The target was ICEBs1 excisionase, from Bacillota, with the sequence: MNAKTDDVFVRSAELQEMLGVKRTKAFLIIKQLNKELADKGYITIRGRVPRKYFYERLGIVGAKA

The starting antibody Fv, numbered sequentially along each chain, was: VH: EVQLVESGGGLVKPGGSLKLSCAASGFTFSDHFMSWVRQTPEKRLEWVATISSSGSSTYYPDSVKGRFTISRDNAKNSLYLQMSSLRSEDTAMYYCARLDFDIKDMVLKFYWGQGTSVTVSS VL: EIVLTQSPALMAASPGEKVTITCSVSLSGSYGSLFWYQQKSETSPKPWIYGISKLASGVPVRFSGSGSGTSYSLTISSMEAEDAATYYCQQLHYTGWTFGGGTKLEIK

Modelled complex:
Amino acid sequence: MNAKTDDVFVRSAELQEMLGVKRTKAFLIIKQLNKELADKGYITIRGRVPRKYFYERLGIVGAKA
Amino acid sequence: EVQLVESGGGLVKPGGSLKLSCAASGFTFSDHFMSWVRQTPEKRLEWVATISSSGSSTYYPDSVKGRFTISRDNAKNSLYLQMSSLRSEDTAMYYCARLDFDIKDMVLKFYWGQGTSVTVSS
Amino acid sequence: EIVLTQSPALMAASPGEKVTITCSVSLSGSYGSLFWYQQKSETSPKPWIYGISKLASGVPVRFSGSGSGTSYSLTISSMEAEDAATYYCQQLHYTGWTFGGGTKLEIK
């Protein structure tokens, strides 16, 4: 894990900047990603998604190790 | 159905100014971040500017910061790029781009217009 | 400072050949969603592959995208004449877009 504890999750504001979406859509995206994780048996936290899952699911590349 | 139509390109001398426009239709313009991207005669693709859906935030690479201003008028479904202090390296085809995150497919997509040509030459 | 390196810059392939185009991505901390574009002659670039591996609508299934870490690829399983084009990779973050230099693919 290359991120500090605060960097482990992506929240709405960061997601809005990364994807160019408004707040409402950012919450829907987080909700959908957390639903996918919950369906796989992971515990999720409302309003935030694990950064590693977010990067892998969306094909985000170039993040520093 | 989605259409982005750029206009306002032309020939301008170094040091000059030009304002590009992009007319948007087929989607709710005020819901989307918008960008300008350019392709140089050497076929290099370069990002120029991004503006948030409300227009409250703007973003630029260092190469154009301070010289270019992106703006939008959500009532007119229009995006603008005010260019000043133009240089020969600003010669390019300029494209208006709409960002769209597709939740169904969970991917970021975007759409380009057909472009408007800017030539900066003595 | 941030550069996506594509290789090769120019290549040719006969009909039916497998084609692989590579995009090298630095781990500089500048990140974004990985795209591939196809551009022909005097037209604007068309989205081709989203998010490493998701084909855009209408893209033939002979195309695929893959990769991890610093190395990503666009592959054509069997070259066809219509696939001759320039292909670009891109790392899309709306505040820091980075493009590759392109690979021109020609038909033999």

All structures and binding effects described here were predicted by computation, and none was measured.

## Heavy 101 and 103

The first variant, heavy F101->I/I103->Y, ranked far lower than the starting design. Both positions lay in CDR-H3. F101 had rested against target L19, K25, I29 and L58, with a hydrogen bond to K25 involving backbone, while I103 touched L28 and I29. The variant could not be placed reliably on the target. Moving the aromatic ring along the loop may have spoiled the fit to this largely hydrophobic patch.

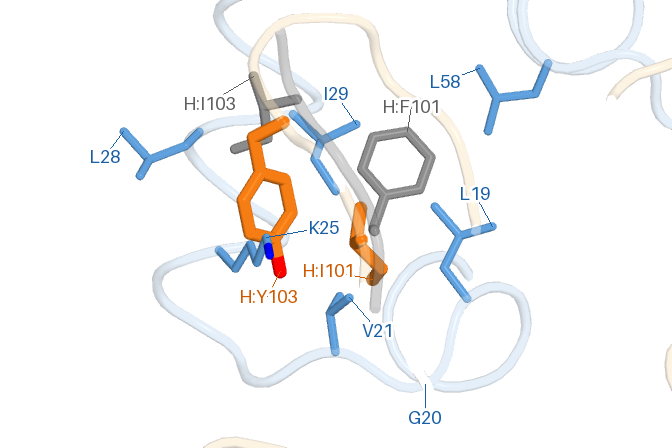
Heavy F101->I/I103->Y laid onto the parent pose near target L19, K25, L28, I29 and L58, with old side chains gray, new ones orange and target residues blue. In every panel, a dashed line is a polar contact in that particular model; the text follows the consensus of the predictions, so the two can differ.

## Light 34 and 91

Light L34->V/Q91->Y was predicted to be deleterious. L34 in CDR-L1 and Q91 in CDR-L3 had both contacted target V61, with L34 hydrogen bonding to the backbone of G59 and Q91 to that of V61. No dependable pose emerged for the variant. Replacing a slender amide with a bulky ring might have disturbed this hold on the target's C-terminal loop, although the shortened leucine could also have mattered.

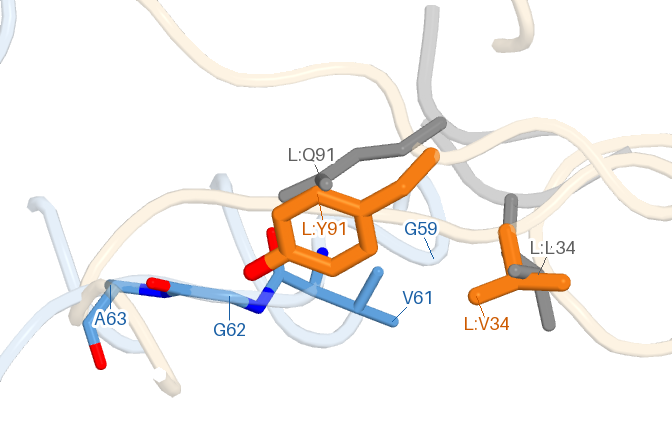
Light L34->V/Q91->Y laid onto the parent pose beside target G59, V61, G62 and A63.

## Light 33 and 96

With light S33->F/G96->L, the modelled interaction got stronger, and this variant became the parent sequence. In CDR-L1, S33 had hydrogen bonded to the backbone of target L58, whereas phenylalanine nestled against L19, L58 and I60. Position 96 in CDR-L3 made no lasting contact before or after.

Elsewhere, heavy Y59 gained a hydrogen bond to target E17, light Y94 gained one to E14, and light Y31 reached Y55. Light V25 and L34 let go of V61, and L34 lost its bond to G59. Covering hydrophobic side chains with a ring plausibly outweighed these losses, though L96 may have helped indirectly.

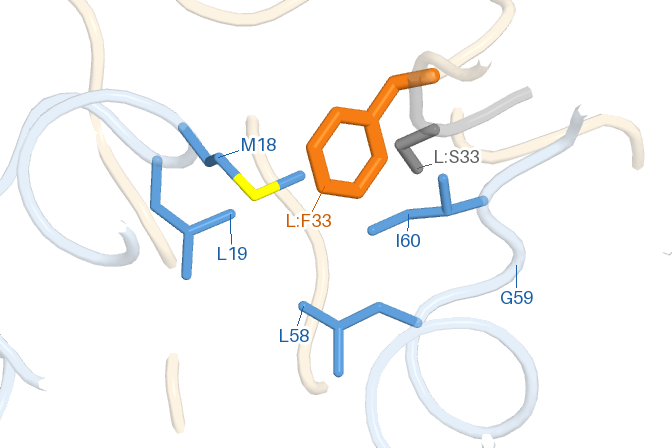
Light S33->F among target M18, L19, L58, G59 and I60.

## Heavy 106 and light 94

Heavy M106->F/light Y94->V ranked lower than the new parent. In CDR-H3, phenylalanine kept methionine's contacts with target I29, Q32, L33 and R57 and added L58. In CDR-L3, valine touched only E17, giving up tyrosine's hydrogen bond to E14 and its packing against E14 and M18. Heavy F33 also lost target V21. The missing tyrosine seemed the likelier cause, since valine has neither its reach nor its hydroxyl.

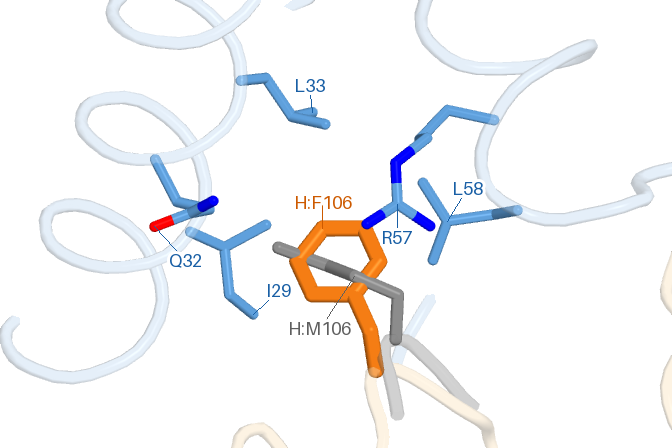
Heavy M106->F beside target I29, Q32, L33, R57 and L58.

## Heavy 108 and light 30

The modelled interaction became much weaker with heavy L108->F/light S30->T. Locally, both mutations added contact. L108 in CDR-H3 had only grazed target M18 and L19, and phenylalanine pressed against L19. S30 in CDR-L1 had brushed V61, and T30 made a backbone hydrogen bond with G62. However, heavy Y59 and light Y94 lost their bonds to target E17 and E14, and heavy F33 lost V21. The added bulk may have nudged the binder away from those partners.

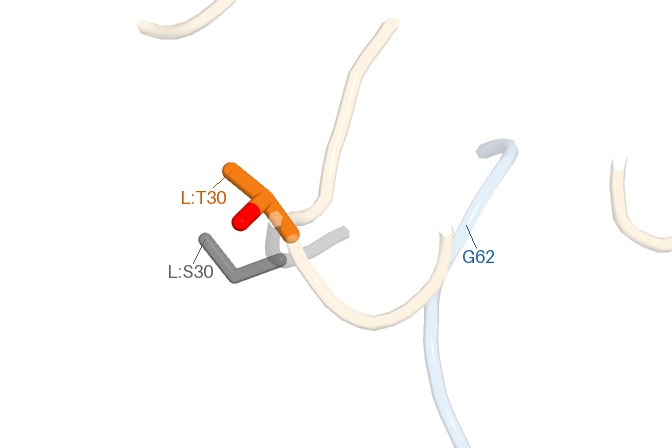
Light S30->T next to target G62.

## Heavy 99 and light 52

Heavy L99->A/light I52->T was predicted to be beneficial and became the parent sequence. Position 99 in CDR-H3 stayed at the fringe, skimming target G20 as leucine and both L19 and G20 as alanine. In CDR-L2, threonine reduced isoleucine's packing against V61 to a light touch on G59 and V61.

The gains came from other residues. Heavy F33 met target E17 and formed a backbone hydrogen bond with G20, while heavy L108 settled against L19. Smaller side chains perhaps let these neighbours sit closer, but neither mutation was tried alone.

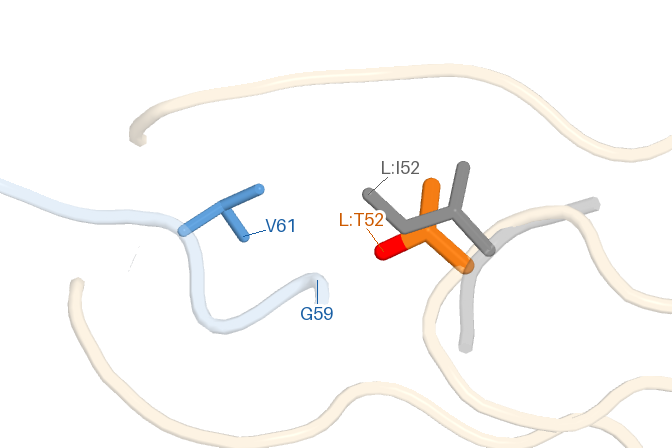
Light I52->T near target G59 and V61.

## Heavy 103 and light 94

Heavy I103->R/light Y94->D ranked far lower, and the binder adopted a different pose. Arginine retained target L28 but lost I29, while aspartate held none of tyrosine's contacts with E14 and M18. Both charges looked poorly suited to the original site, where one would have faced aliphatic side chains and the other an acidic stretch of helix.

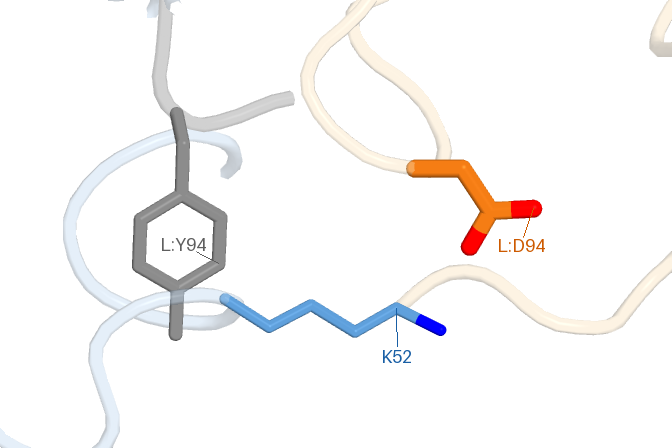
Light Y94->D near target K52, with the parent binder laid onto the new pose.

## Heavy 53 and light 94

For heavy S53->G/light Y94->P, the prediction was strongly deleterious. Glycine in CDR-H2 gave up serine's faint contact with target V21 and K22. Proline lay against E17 and M18 but could not hydrogen bond to E14. Heavy F33 lost E17 and its bond to G20, and heavy Y59 lost its bond to E17. A salt bridge from heavy D100 to target K25 and new contacts from light Y31 to M18 and I60 apparently did not compensate.

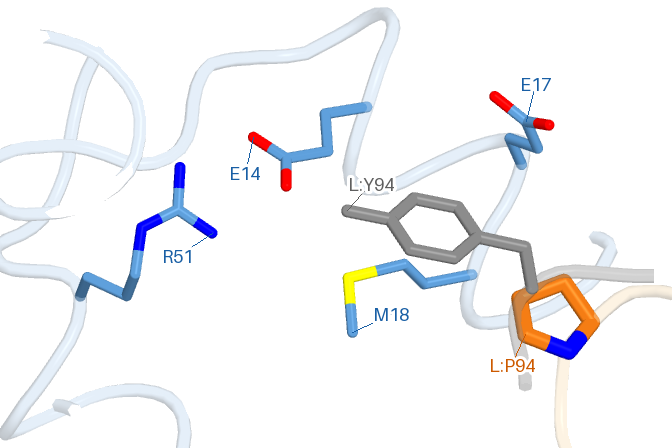
Light Y94->P beside target E14, E17, M18 and R51.

## Light 33 and 94

Light F33->L/Y94->G made the modelled interaction much weaker. Its pose was too uncertain for contacts to be assigned. Leucine offered a smaller hydrophobic surface than the ring that had covered target L19, L58 and I60, and glycine left no side chain to reach E14 or M18. Either loss could have contributed.

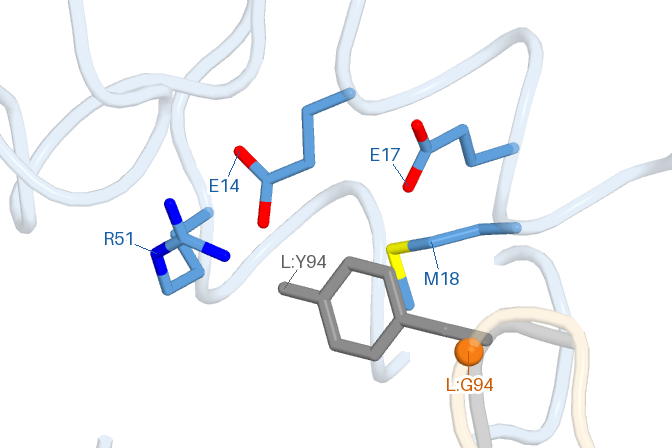
Light Y94->G laid onto the parent pose near target E14, E17, M18 and R51.

## Heavy 108 and light 33

The variant heavy L108->A/light F33->N ranked well below the parent sequence, again without a trustworthy pose. Both original residues had contacted target L19, and light F33 had also covered L58 and I60. A short alanine and a polar asparagine would probably have left this hydrophobic cluster poorly shielded from water.

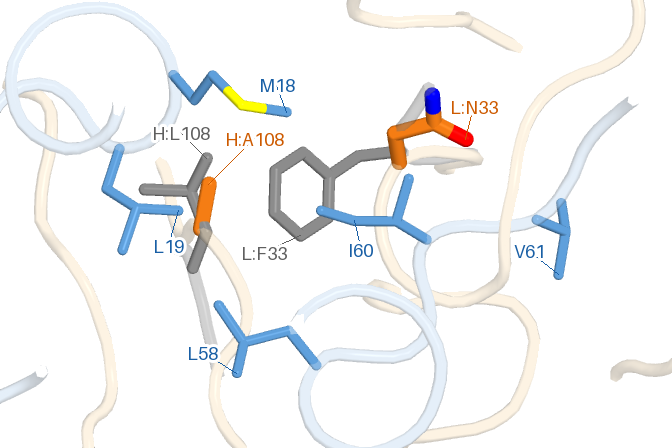
Heavy L108->A/light F33->N laid onto the parent pose near target M18, L19, L58, I60 and V61.

## Heavy 31 and 108

Heavy D31->N/L108->G was predicted to be highly deleterious, and the binding pose changed. D31 in CDR-H1 had formed a salt bridge with target K22, whereas neutral asparagine found no stable partner. G108 exchanged leucine's contact with L19 for a backbone hydrogen bond with L58. Removing both a charge pair and a hydrophobic contact may have left too little to hold the original arrangement.

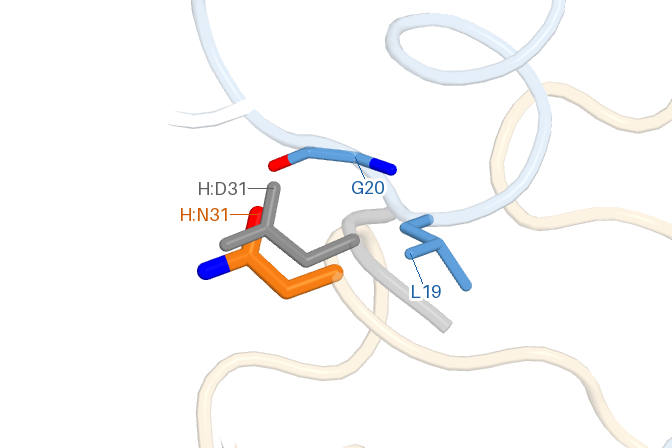
Heavy D31->N near target L19 and G20, with the parent binder laid onto the new pose.

## Heavy 101 and light 31

A much lower ranking followed heavy F101->L/light Y31->D. Leucine preserved the contacts with target L19, I29 and L58 and the bond to K25, losing only V21. In CDR-L1, aspartate kept tyrosine's hydrogen bond and packing with target Y55 and added a salt bridge to K4. Heavy D100 also paired with K25. These contacts did not explain so large a drop, although the two lost rings may have filled space better than their replacements.

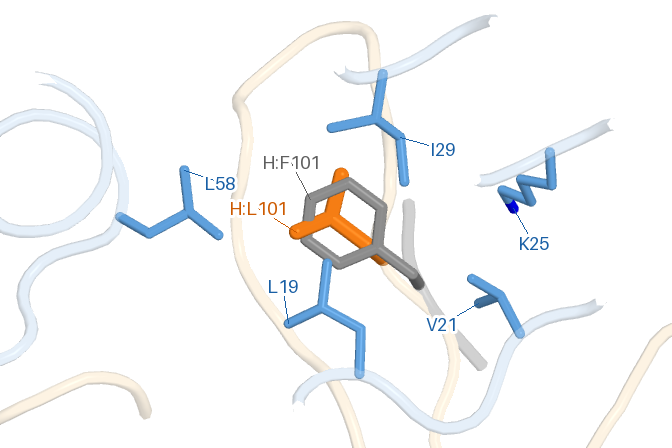
Heavy F101->L among target L19, V21, K25, I29 and L58.

## Heavy 59 and 101

With heavy Y59->D/F101->Y, the modelled interaction weakened sharply, and no pose could be assigned with confidence. Y59 in CDR-H2 had leaned against target E17 and hydrogen bonded to it, so aspartate would have brought like charges together. At 101, tyrosine kept the ring but added a hydroxyl among L19, V21, I29 and L58, where burying a polar group could be costly.

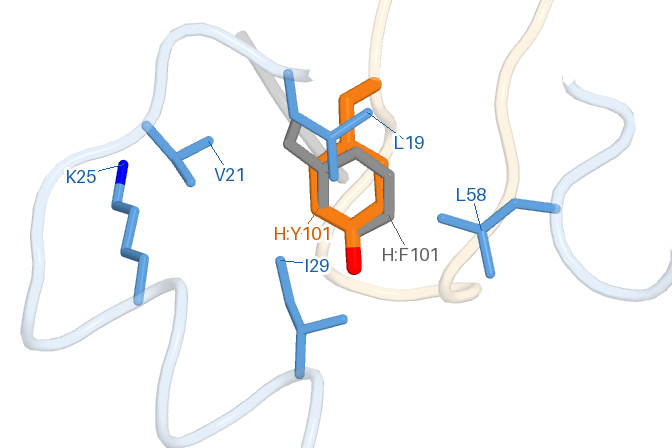
Heavy F101->Y laid onto the parent pose near target L19, V21, K25, I29 and L58.

## Heavy 106 and light 94 revisited

Heavy M106->F/light Y94->G ranked far lower than its parent. As before, F106 kept target I29, Q32, L33 and R57 and added L58. Glycine lost the bond to E14 and only skimmed E17 and M18. Target V61 gained light S68 as a neighbour but lost light Y72 and its backbone bond with light G32. Because F106 was only ever tried alongside the loss of Y94, its own effect remained unknown.

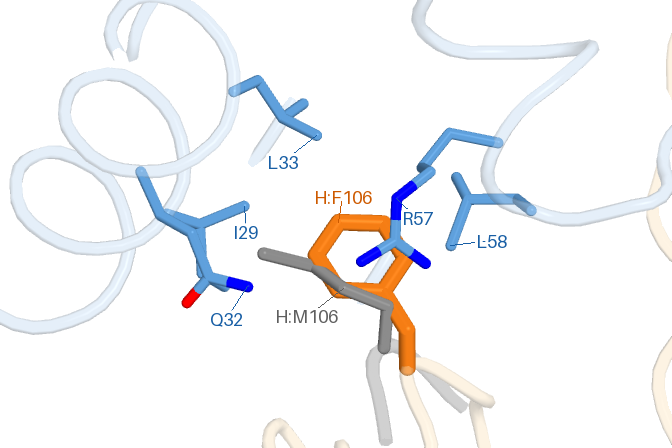
Heavy M106->F against target I29, Q32, L33, R57 and L58.

## Heavy 54 and 109

Heavy S54->D/K109->S strengthened the modelled interaction and was carried forward as the parent sequence. Neither position 54 in CDR-H2 nor 109 in CDR-H3 contacted the target consistently, before or after, and the only gain was light Y31 meeting target V61. Direct contacts therefore explained little. Both mutations made the binder more negative, which might suit a target rich in lysine and arginine.

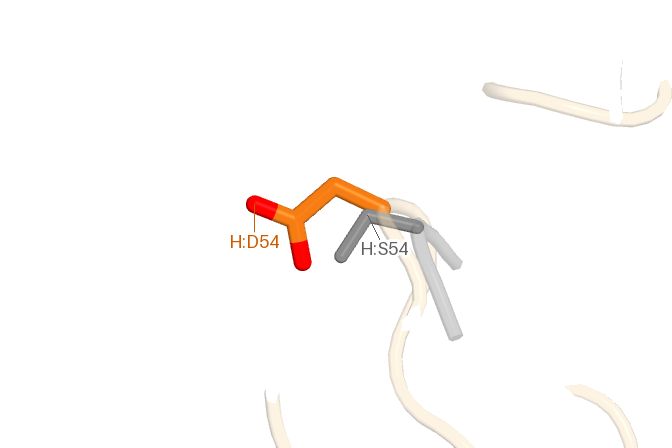
Heavy S54->D, with no target residue close enough to be drawn.

## Heavy 99 and light 32

The prediction for heavy A99->K/light G32->I was deleterious. Where alanine had merely brushed target L19 and G20, lysine packed against both and hydrogen bonded to the backbone of M18. Isoleucine in CDR-L1 grazed I60, as glycine had, and also V61.

Heavy S30 gained a bond to target K22 and light Y94 reached E17. However, heavy D31 lost its packing against K22, and heavy F33 lost the E17 contact and G20 bond that had arrived with A99 and light T52. This suggested that a long side chain at 99, whether leucine or lysine, hindered heavy F33.

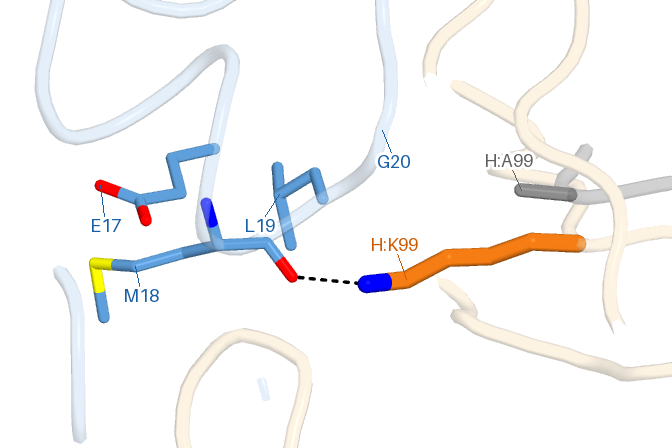
Heavy A99->K beside target E17, M18, L19 and G20.

## Light 31 and 95

Light Y31->N/T95->H ranked lower than the parent sequence. Asparagine kept target Y55 but no longer reached V61 or G62. In CDR-L3, histidine turned threonine's marginal contact with E17 into a hydrogen bond, and light Y94 also touched E17, but heavy Y59 lost its bond to that glutamate. The binder seemed to have traded one hydrogen bond for another while covering less of the C-terminal loop.

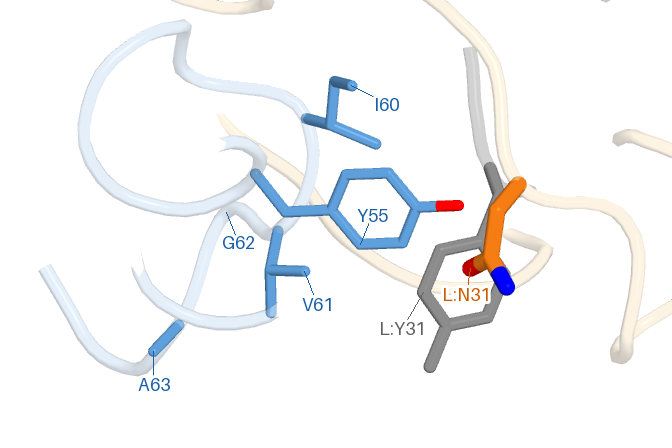
Light Y31->N near target Y55, I60, V61, G62 and A63.

## Heavy 33 and 101

Heavy F33->L/F101->Q was predicted to be strongly deleterious and gave no reliable pose. F33 in CDR-H1 had spread across target Q16, E17, G20 and V21, a surface that leucine would probably cover less well. Glutamine at 101 would have put a polar amide against L19, I29 and L58.

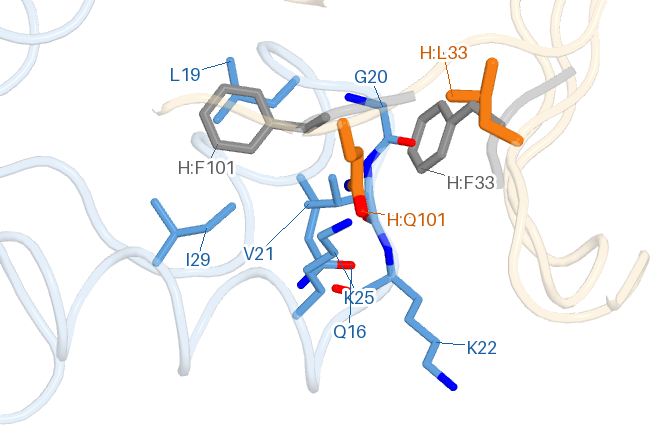
Heavy F33->L/F101->Q laid onto the parent pose near target Q16, L19, G20, V21, K22, K25 and I29.

## The resulting design

The best design combined light S33->F/G96->L, heavy L99->A/light I52->T and heavy S54->D/K109->S. It ranked far higher than the start, and its interface was predicted with confidence.

Its sequence was: VH: EVQLVESGGGLVKPGGSLKLSCAASGFTFSDHFMSWVRQTPEKRLEWVATISSDGSSTYYPDSVKGRFTISRDNAKNSLYLQMSSLRSEDTAMYYCARADFDIKDMVLSFYWGQGTSVTVSS VL: EIVLTQSPALMAASPGEKVTITCSVSLSGSYGFLFWYQQKSETSPKPWIYGTSKLASGVPVRFSGSGSGTSYSLTISSMEAEDAATYYCQQLHYTLWTFGGGTKLEIK

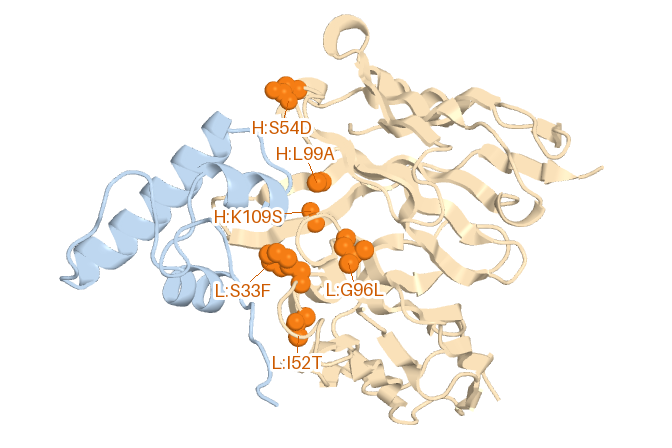
The whole final complex, with the target pale blue, the binder pale orange and side chains that differ from the start as orange spheres.

## What this target wants

Since mutations always came in pairs, preferences at single positions were inferences. The predictions favored a hydrophobic centre, with phenylalanines at heavy 101 and light 33 sharing target L19 and L58, and leucine at heavy 108 also meeting L19. Heavy I103 and M106 extended that nonpolar cover along the helix from target L28 to L33.

Around this centre, they favored an aromatic ring at heavy 33 over target Q16, E17, G20 and V21, and an acid at heavy 31 opposite K22. Tyrosines suited heavy 59 and light 94, where they hydrogen bonded to target E17 and E14, and light 31, where the ring spanned Y55, V61 and G62. Small residues at heavy 99 and light 52, and a more negative charge away from the contacts, accompanied higher rankings.

The predictions argued against replacing the interface rings, putting polar groups into the hydrophobic centre, facing the target's glutamates with acids, and enlarging or shrinking heavy 108. New hydrogen bonds and salt bridges were not enough in variants that gave up these established contacts.